# A minibinder against a ferritin-like diiron protein

A histidine sits in a loop at one end of this site on a bacterial ferritin-like diiron domain-containing protein. Beside it runs a helix bearing leucines and isoleucines among lysines and glutamates.

Target sequence: MSIFGVTKGTELEKEIDGYCKGEEQGAGMYAALACLAKERGLHEVSDVLMEVAKDEIRHSGIYAVLNGHANEDIFELLRKIAPIESAGVEKLNEFAKRVRDLGLEEAANQIEAAASDEGRHGELLKDLVLKFS

Starting minibinder, 93 residues: SVREDVEEILEDAPFLSPSAIGIRVYNLLSVNNVPDDPDLDDLADDAIEKLIAASSSGDEADWEAARDAAREFRDDLIEERDRRRAARGEPSD

Modelled complex:
Amino acid sequence: MSIFGVTKGTELEKEIDGYCKGEEQGAGMYAALACLAKERGLHEVSDVLMEVAKDEIRHSGIYAVLNGHANEDIFELLRKIAPIESAGVEKLNEFAKRVRDLGLEEAANQIEAAASDEGRHGELLKDLVLKFS
Amino acid sequence: SVREDVEEILEDAPFLSPSAIGIRVYNLLSVNNVPDDPDLDDLADDAIEKLIAASSSGDEADWEAARDAAREFRDDLIEERDRRRAARGEPSD
Repeated sequence: MSIFGVTKGTELEKEIDGYCKGEEQGAGMYAALACLAKERGLHEVSDVLMEVAKDEIRHSGIYAVLNGHANEDIFELLRKIAPIESAGVEKLNEFAKRVRDLGLEEAANQIEAAASDEGRHGELLKDLVLKFS
Repeated sequence: SVREDVEEILEDAPFLSPSAIGIRVYNLLSVNNVPDDPDLDDLADDAIEKLIAASSSGDEADWEAARDAAREFRDDLIEERDRRRAARGEPSD
């Protein structure tokens, strides 16, 4: 029994969108706290905060699905997205260079790591599409 | 609303990854119940490509083209959504 779109068009639709956004915002804040905790050597604290952030983003995804805010054809969407995922790598690396030019070495290192993740995500999504579609 | 959603995409686009732009634009078709329309798919693809190009170049001419494409997609989406509602004989309730 699918939960896809079951609240769409109901009196709850707007509230479900609100919960989706609220969980998304909460997840981002816990991830930010985890980043600070890790920087301060509080690794167990950071790990717990990331666990909470992961749960909150999962909840946000449930609310999105309830209101039909997802493409039901998973691989049709992924085929369109995978080729463009890595396009952001160069832009983020150029941004990191501007941050480094201000003397902010560790901030630039973190942004470069995020840029590298974009490239890795592009490869992961391409492999996923090839294997399962 | 579709109008608000497209304007948010335009405001956010300089800070979105290319895939986030794509997901946000494609999801408008699902949210508004207008799947399987090749003409809307082509307009979505065009808007996404122009948004990504403008975000990369930073050129105002590219941003103007991206805004025009996004707003064309918006208008045709609304028209097709309304056409499908009328075809289902839907006065509100």

The structures and all effects on binding come from prediction, so they are presumably sensible guesses, but none has been measured.

Each design is compared with the parent sequence, the best so far, and only favorable edits are carried forward. Edited positions always belong to the binder.

## The helical face and its margins

S19L replaces a helix 2 serine that lies against target E85 and hydrogen-bonds to it. The edit is computed to be unfavorable. The binder can no longer be placed reliably, perhaps because leucine puts bulk beside a carboxylate and offers it no hydrogen bond.

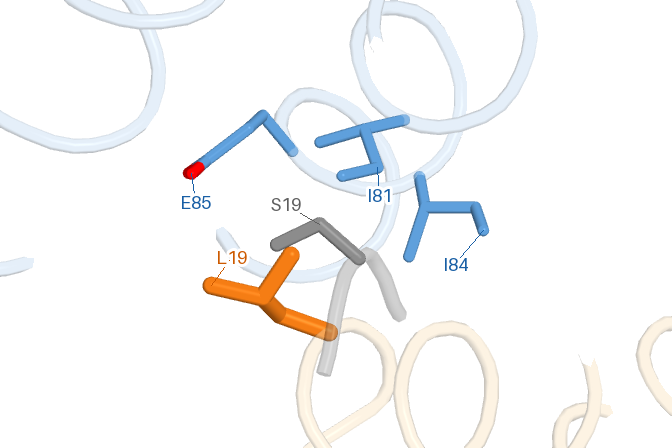
S19L near target I81, I84 and E85, with the old side chain gray, the new one orange and target residues blue. Here and below, any dashes link polar atoms that lie close in one sampled model; the discussion ignores those that don't recur across predictions.

P38D changes a helix 3 proline that has no lasting contact with the target. The computed effect is neutral. Aspartate finds no partner either, so the position probably lies outside the interface.

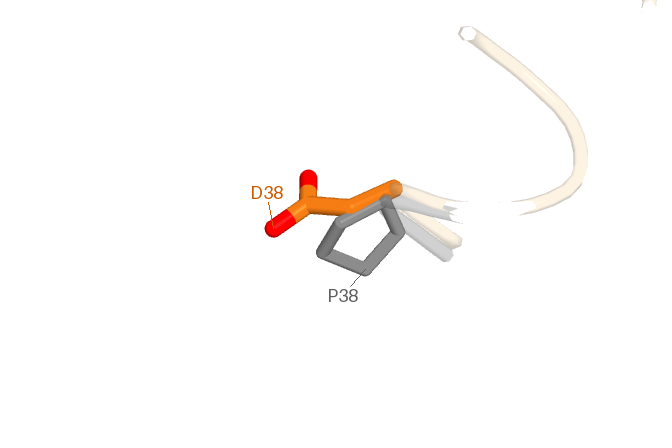
P38D, with no target residue near enough to draw.

S55Y enlarges a helix 3 serine that hydrogen-bonds to target K91. This is computed to be neutral. Residue 55 now rests on K91 with a backbone hydrogen bond, but binder P14 loses its bond to K91 and binder P18 leaves target I84, which may cancel the gain.

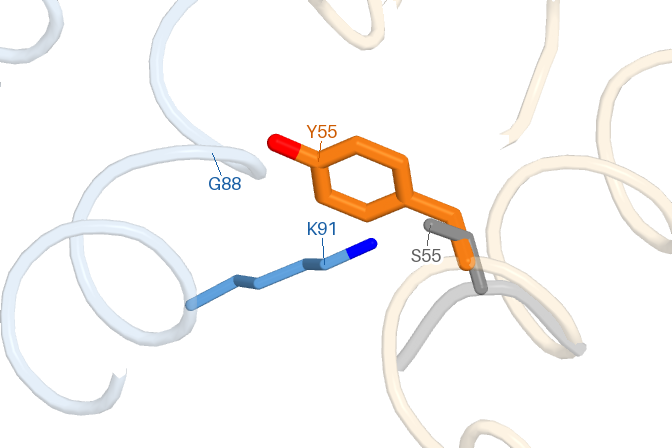
S55Y beside target G88 and K91.

S55E gives that same partner of K91 a negative charge. The design is computed to be no better or worse. Glutamate lies along the lysine and forms a salt bridge, apparently worth no more than the serine's hydrogen bond.

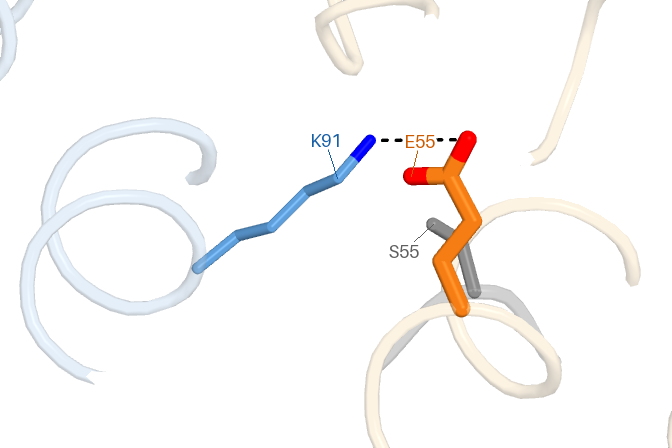
S55E with target K91.

## The loops at either end

N27Y alters a helix 2 asparagine that grazes the target loop at H69, A70 and N71. The computed result is unfavorable. No dependable binding geometry emerges, and the ring may be too large to fit against the loop.

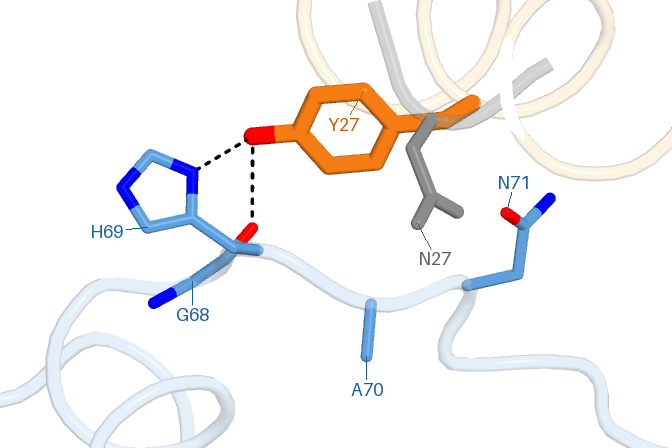
N27Y near target G68, H69, A70 and N71.

At the opposite end, S17L replaces a binder loop serine that just reaches target E118. It is computed to be favorable, and this design becomes the parent sequence. Leucine settles against target L92 and binder L16 gains a backbone hydrogen bond to K91, although P18 loses I84. A hydrophobic anchor probably holds the loop where its backbone can meet the lysine.

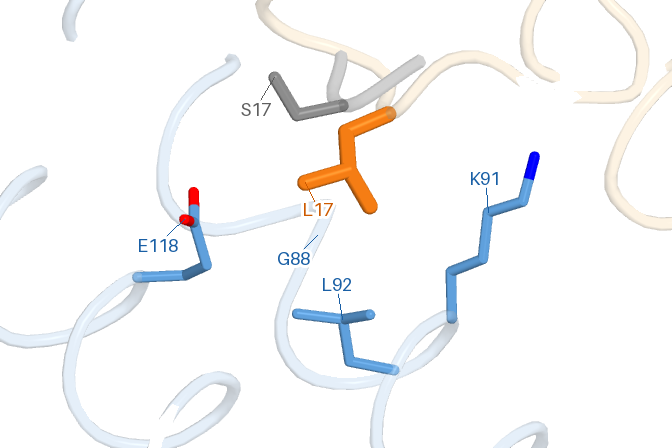
S17L among target G88, K91, L92 and E118.

L17Y swaps the leucine on L92 for an aromatic residue, an exchange computed to be unfavorable. Tyrosine touches both L92 and E118, and binder V31 gains a backbone hydrogen bond to target K8, so the contacts do not explain the setback.

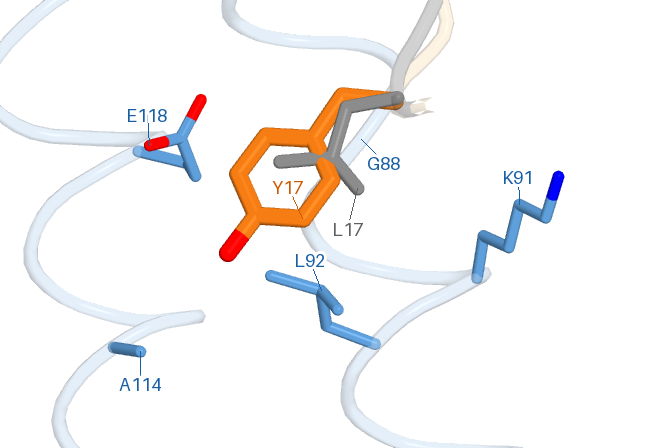
L17Y with target G88, K91, L92, A114 and E118.

## The central patch and its polar rim

D41S removes a helix 3 carboxylate that sits near the like charge of target E76. The outcome is computed to be neutral. Serine hydrogen-bonds to target K80, but solvent may damp both this bond and the original repulsion.

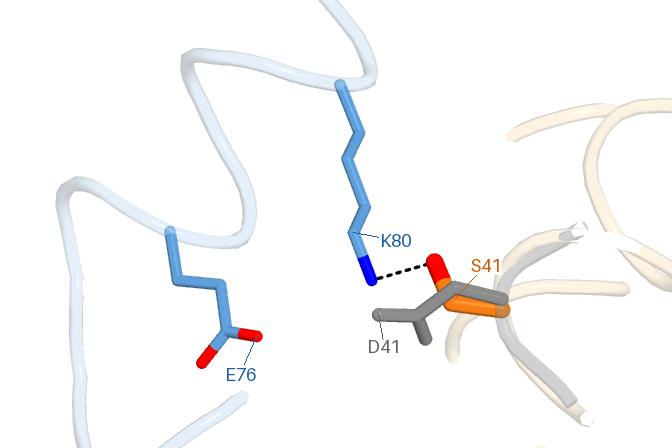
D41S near target E76 and K80.

Y26Q and V31T together change a tyrosine lying across target L77, K80 and I81 and a valine resting on H69. The pair is computed to be unfavorable. Glutamine keeps L77 and K80 but loses I81, while threonine keeps H69 and adds a backbone hydrogen bond to K8. Poorer cover of the hydrophobic patch is a plausible cause, though neither edit is tested alone.

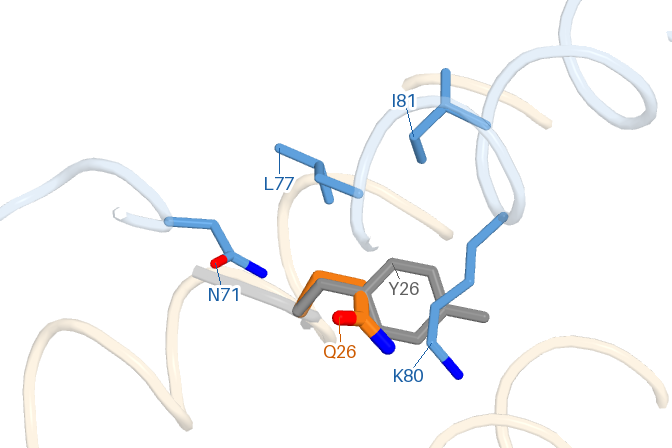
Y26Q with target N71, L77, K80 and I81.

A13D puts an acid in place of a helix 1 alanine that brushes target K91. This design is computed to be unfavorable. Aspartate still only brushes the lysine and V31 gains its backbone bond to K8, so the contacts offer no explanation. Aspartate's lower helix propensity might matter.

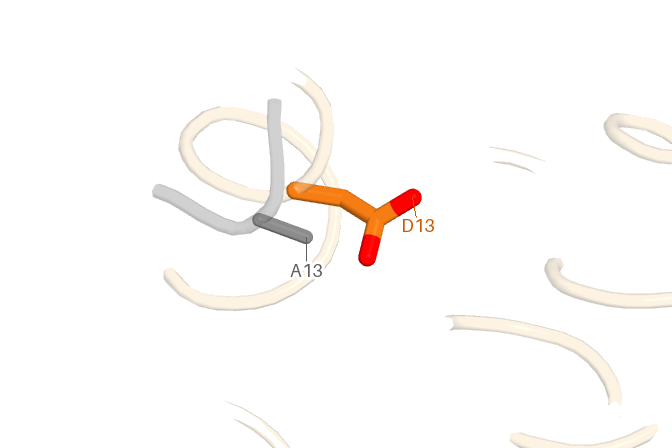
A13D, with no target residue within drawing range.

D41E lengthens the acid next to target E76, and is computed to make no real difference. The like charges remain close. Since serine also changes little, this position seems tolerant.

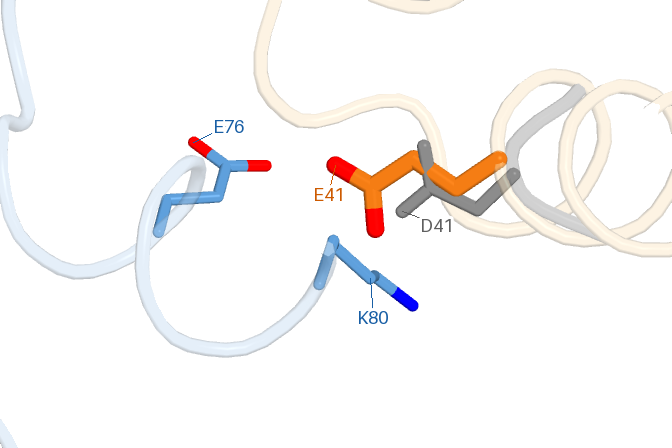
D41E beside target E76 and K80.

## Along helix 2

L17F replaces the leucine on target L92, while S30D replaces a serine hydrogen-bonded to the backbone of target G68 and A70. Together they are computed to be strongly unfavorable, and the binder's placement becomes uncertain. A ring may fit poorly at 17, and aspartate cannot donate a hydrogen bond as serine does, but the two effects cannot be separated.

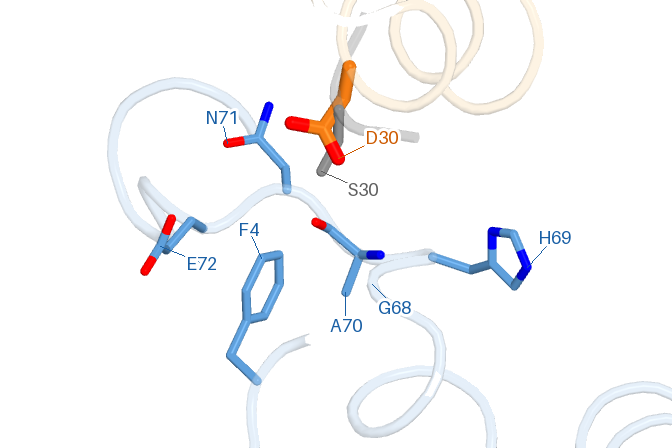
S30D near target F4 and residues G68 to E72.

N27S shortens an asparagine that, in this parent sequence, lies against target H69 and hydrogen-bonds to both it and the A70 backbone. The computed effect is neutral. Serine merely skims N71, suggesting that those bonds are dispensable here.

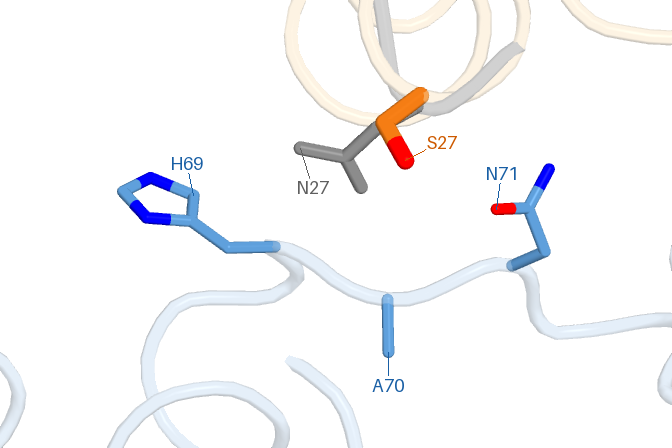
N27S with target H69, A70 and N71.

P18K and N27E introduce charges at a proline sitting on target A87 and G88 and at the asparagine bonded to H69 and A70. The combination is computed to be very unfavorable. It yields no trustworthy model of the complex. Lysine may suit that shallow surface poorly, glutamate may crowd the loop, or both.

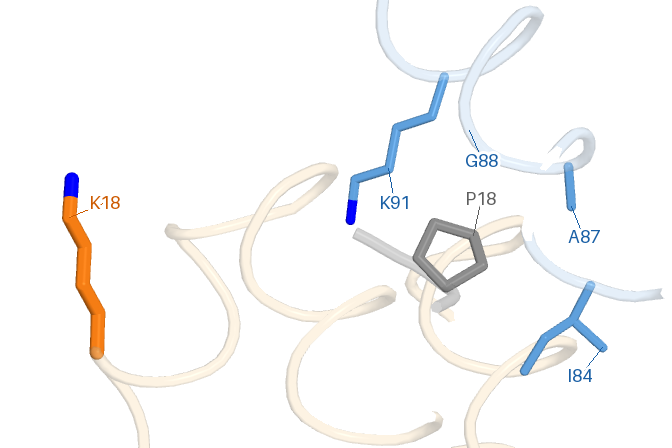
P18K laid onto the earlier design's pose, near target I84, A87, G88 and K91.

I23L moves the branch point of a side chain that contacts target I81. The edit is computed to be favorable and joins S17L in the parent sequence. Leucine reaches L77 as well as I81, probably filling the hydrophobic patch more completely.

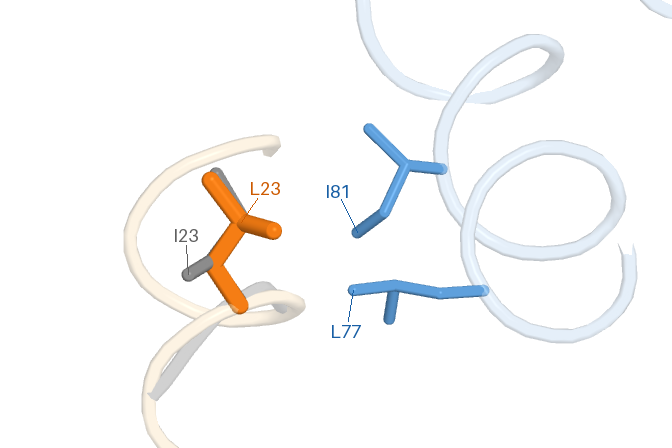
I23L against target L77 and I81.

## Around the target's lysines and isoleucines

N27S and D45V together replace the asparagine bonded to H69 and A70 and a helix 3 aspartate salt-bridged to target K80. The computed outcome is strongly unfavorable. Neither new residue holds a contact, and binder S30 loses its bond to the G68 backbone. N27S alone is neutral in the previous parent sequence, which casts suspicion on D45V, but the damage may depend on losing both attachments.

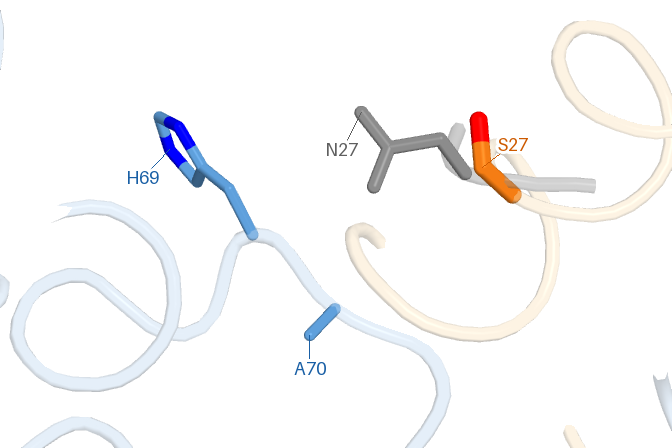
N27S near target H69 and A70.

L16M changes the loop residue whose backbone hydrogen-bonds to target K91. It is computed to be neutral. Methionine keeps only a glancing contact with the lysine, so that bond alone seems to contribute little.

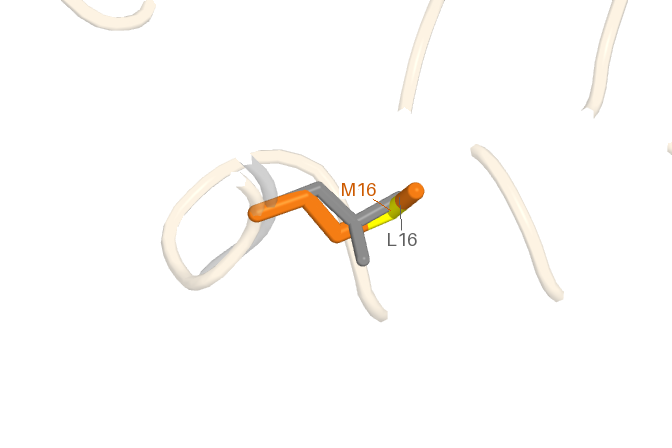
L16M, with no target residue close enough to show.

L17S restores serine where leucine now nestles among target K91, L92 and E118. The reversal is computed to be unfavorable. Serine makes no persistent contact and L16 loses its bond to K91, supporting the idea that leucine anchors this loop.

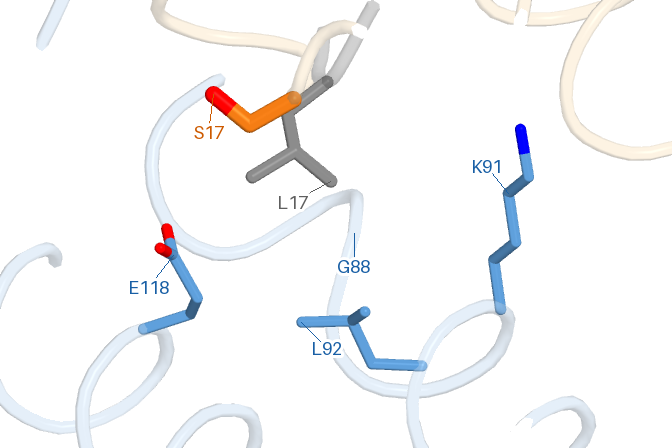
L17S among target G88, K91, L92 and E118.

G22A adds a methyl group in helix 2 at the fringe of target I81 and I84, while I48V removes one in helix 3 at the fringe of I84. The pair is computed to be favorable, and both edits are kept. The contacts remain marginal and do not explain the gain. Alanine may steady its helix, or the two may improve the binder's own packing, but neither can be credited alone.

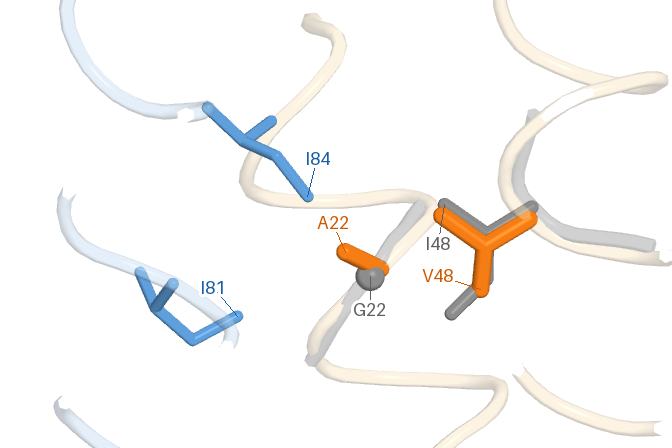
G22A and I48V near target I81 and I84.

## The whole interface

That last design is the best overall. It carries S17L, G22A, I23L and I48V, has a confidently predicted interface, and is computed to be far more favorable than the start.

Final sequence: SVREDVEEILEDAPFLLPSAIALRVYNLLSVNNVPDDPDLDDLADDAVEKLIAASSSGDEADWEAARDAAREFRDDLIEERDRRRAARGEPSD

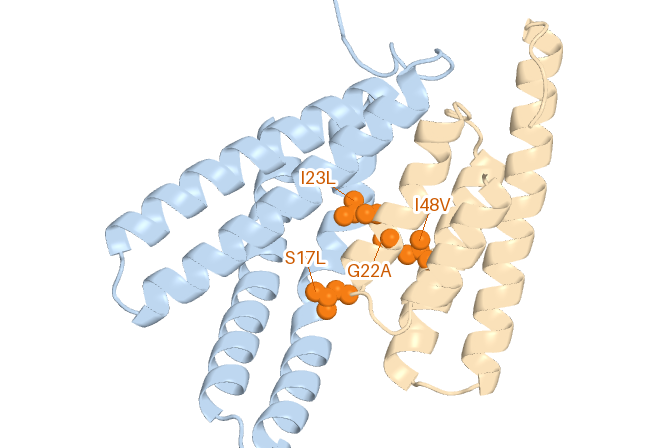
The final complex, with the target pale blue, the binder pale orange and side chains that differ from the start as orange spheres.

The predictions favor a binder with well-fitted hydrophobic side chains along the target helix: leucine at 17 against K91 and L92, leucine at 23 across L77 and I81, and probably tyrosine at 26 over L77, K80 and I81. Binder P18 covers target A87 and G88, binder I52 meets target I84, and alanine at 22 with valine at 48 is favored as a pair.

Around these, the favored designs keep polar attachments: binder S19 to target E85, S30 to the backbone flanking target H69, and D45 to target K80, although the evidence for S30 and D45 comes only from paired edits. Position 27 accepts asparagine or, as a single edit, serine, and positions 16, 38, 41 and 55 are indifferent to the edits tried.

The predictions disfavor serine or tyrosine at 17, leucine at 19, tyrosine at 27 and aspartate at 13. Paired edits that bring new charges onto the contact face of helix 2, or strip the polar contacts at 27 and 45 together, fare worst.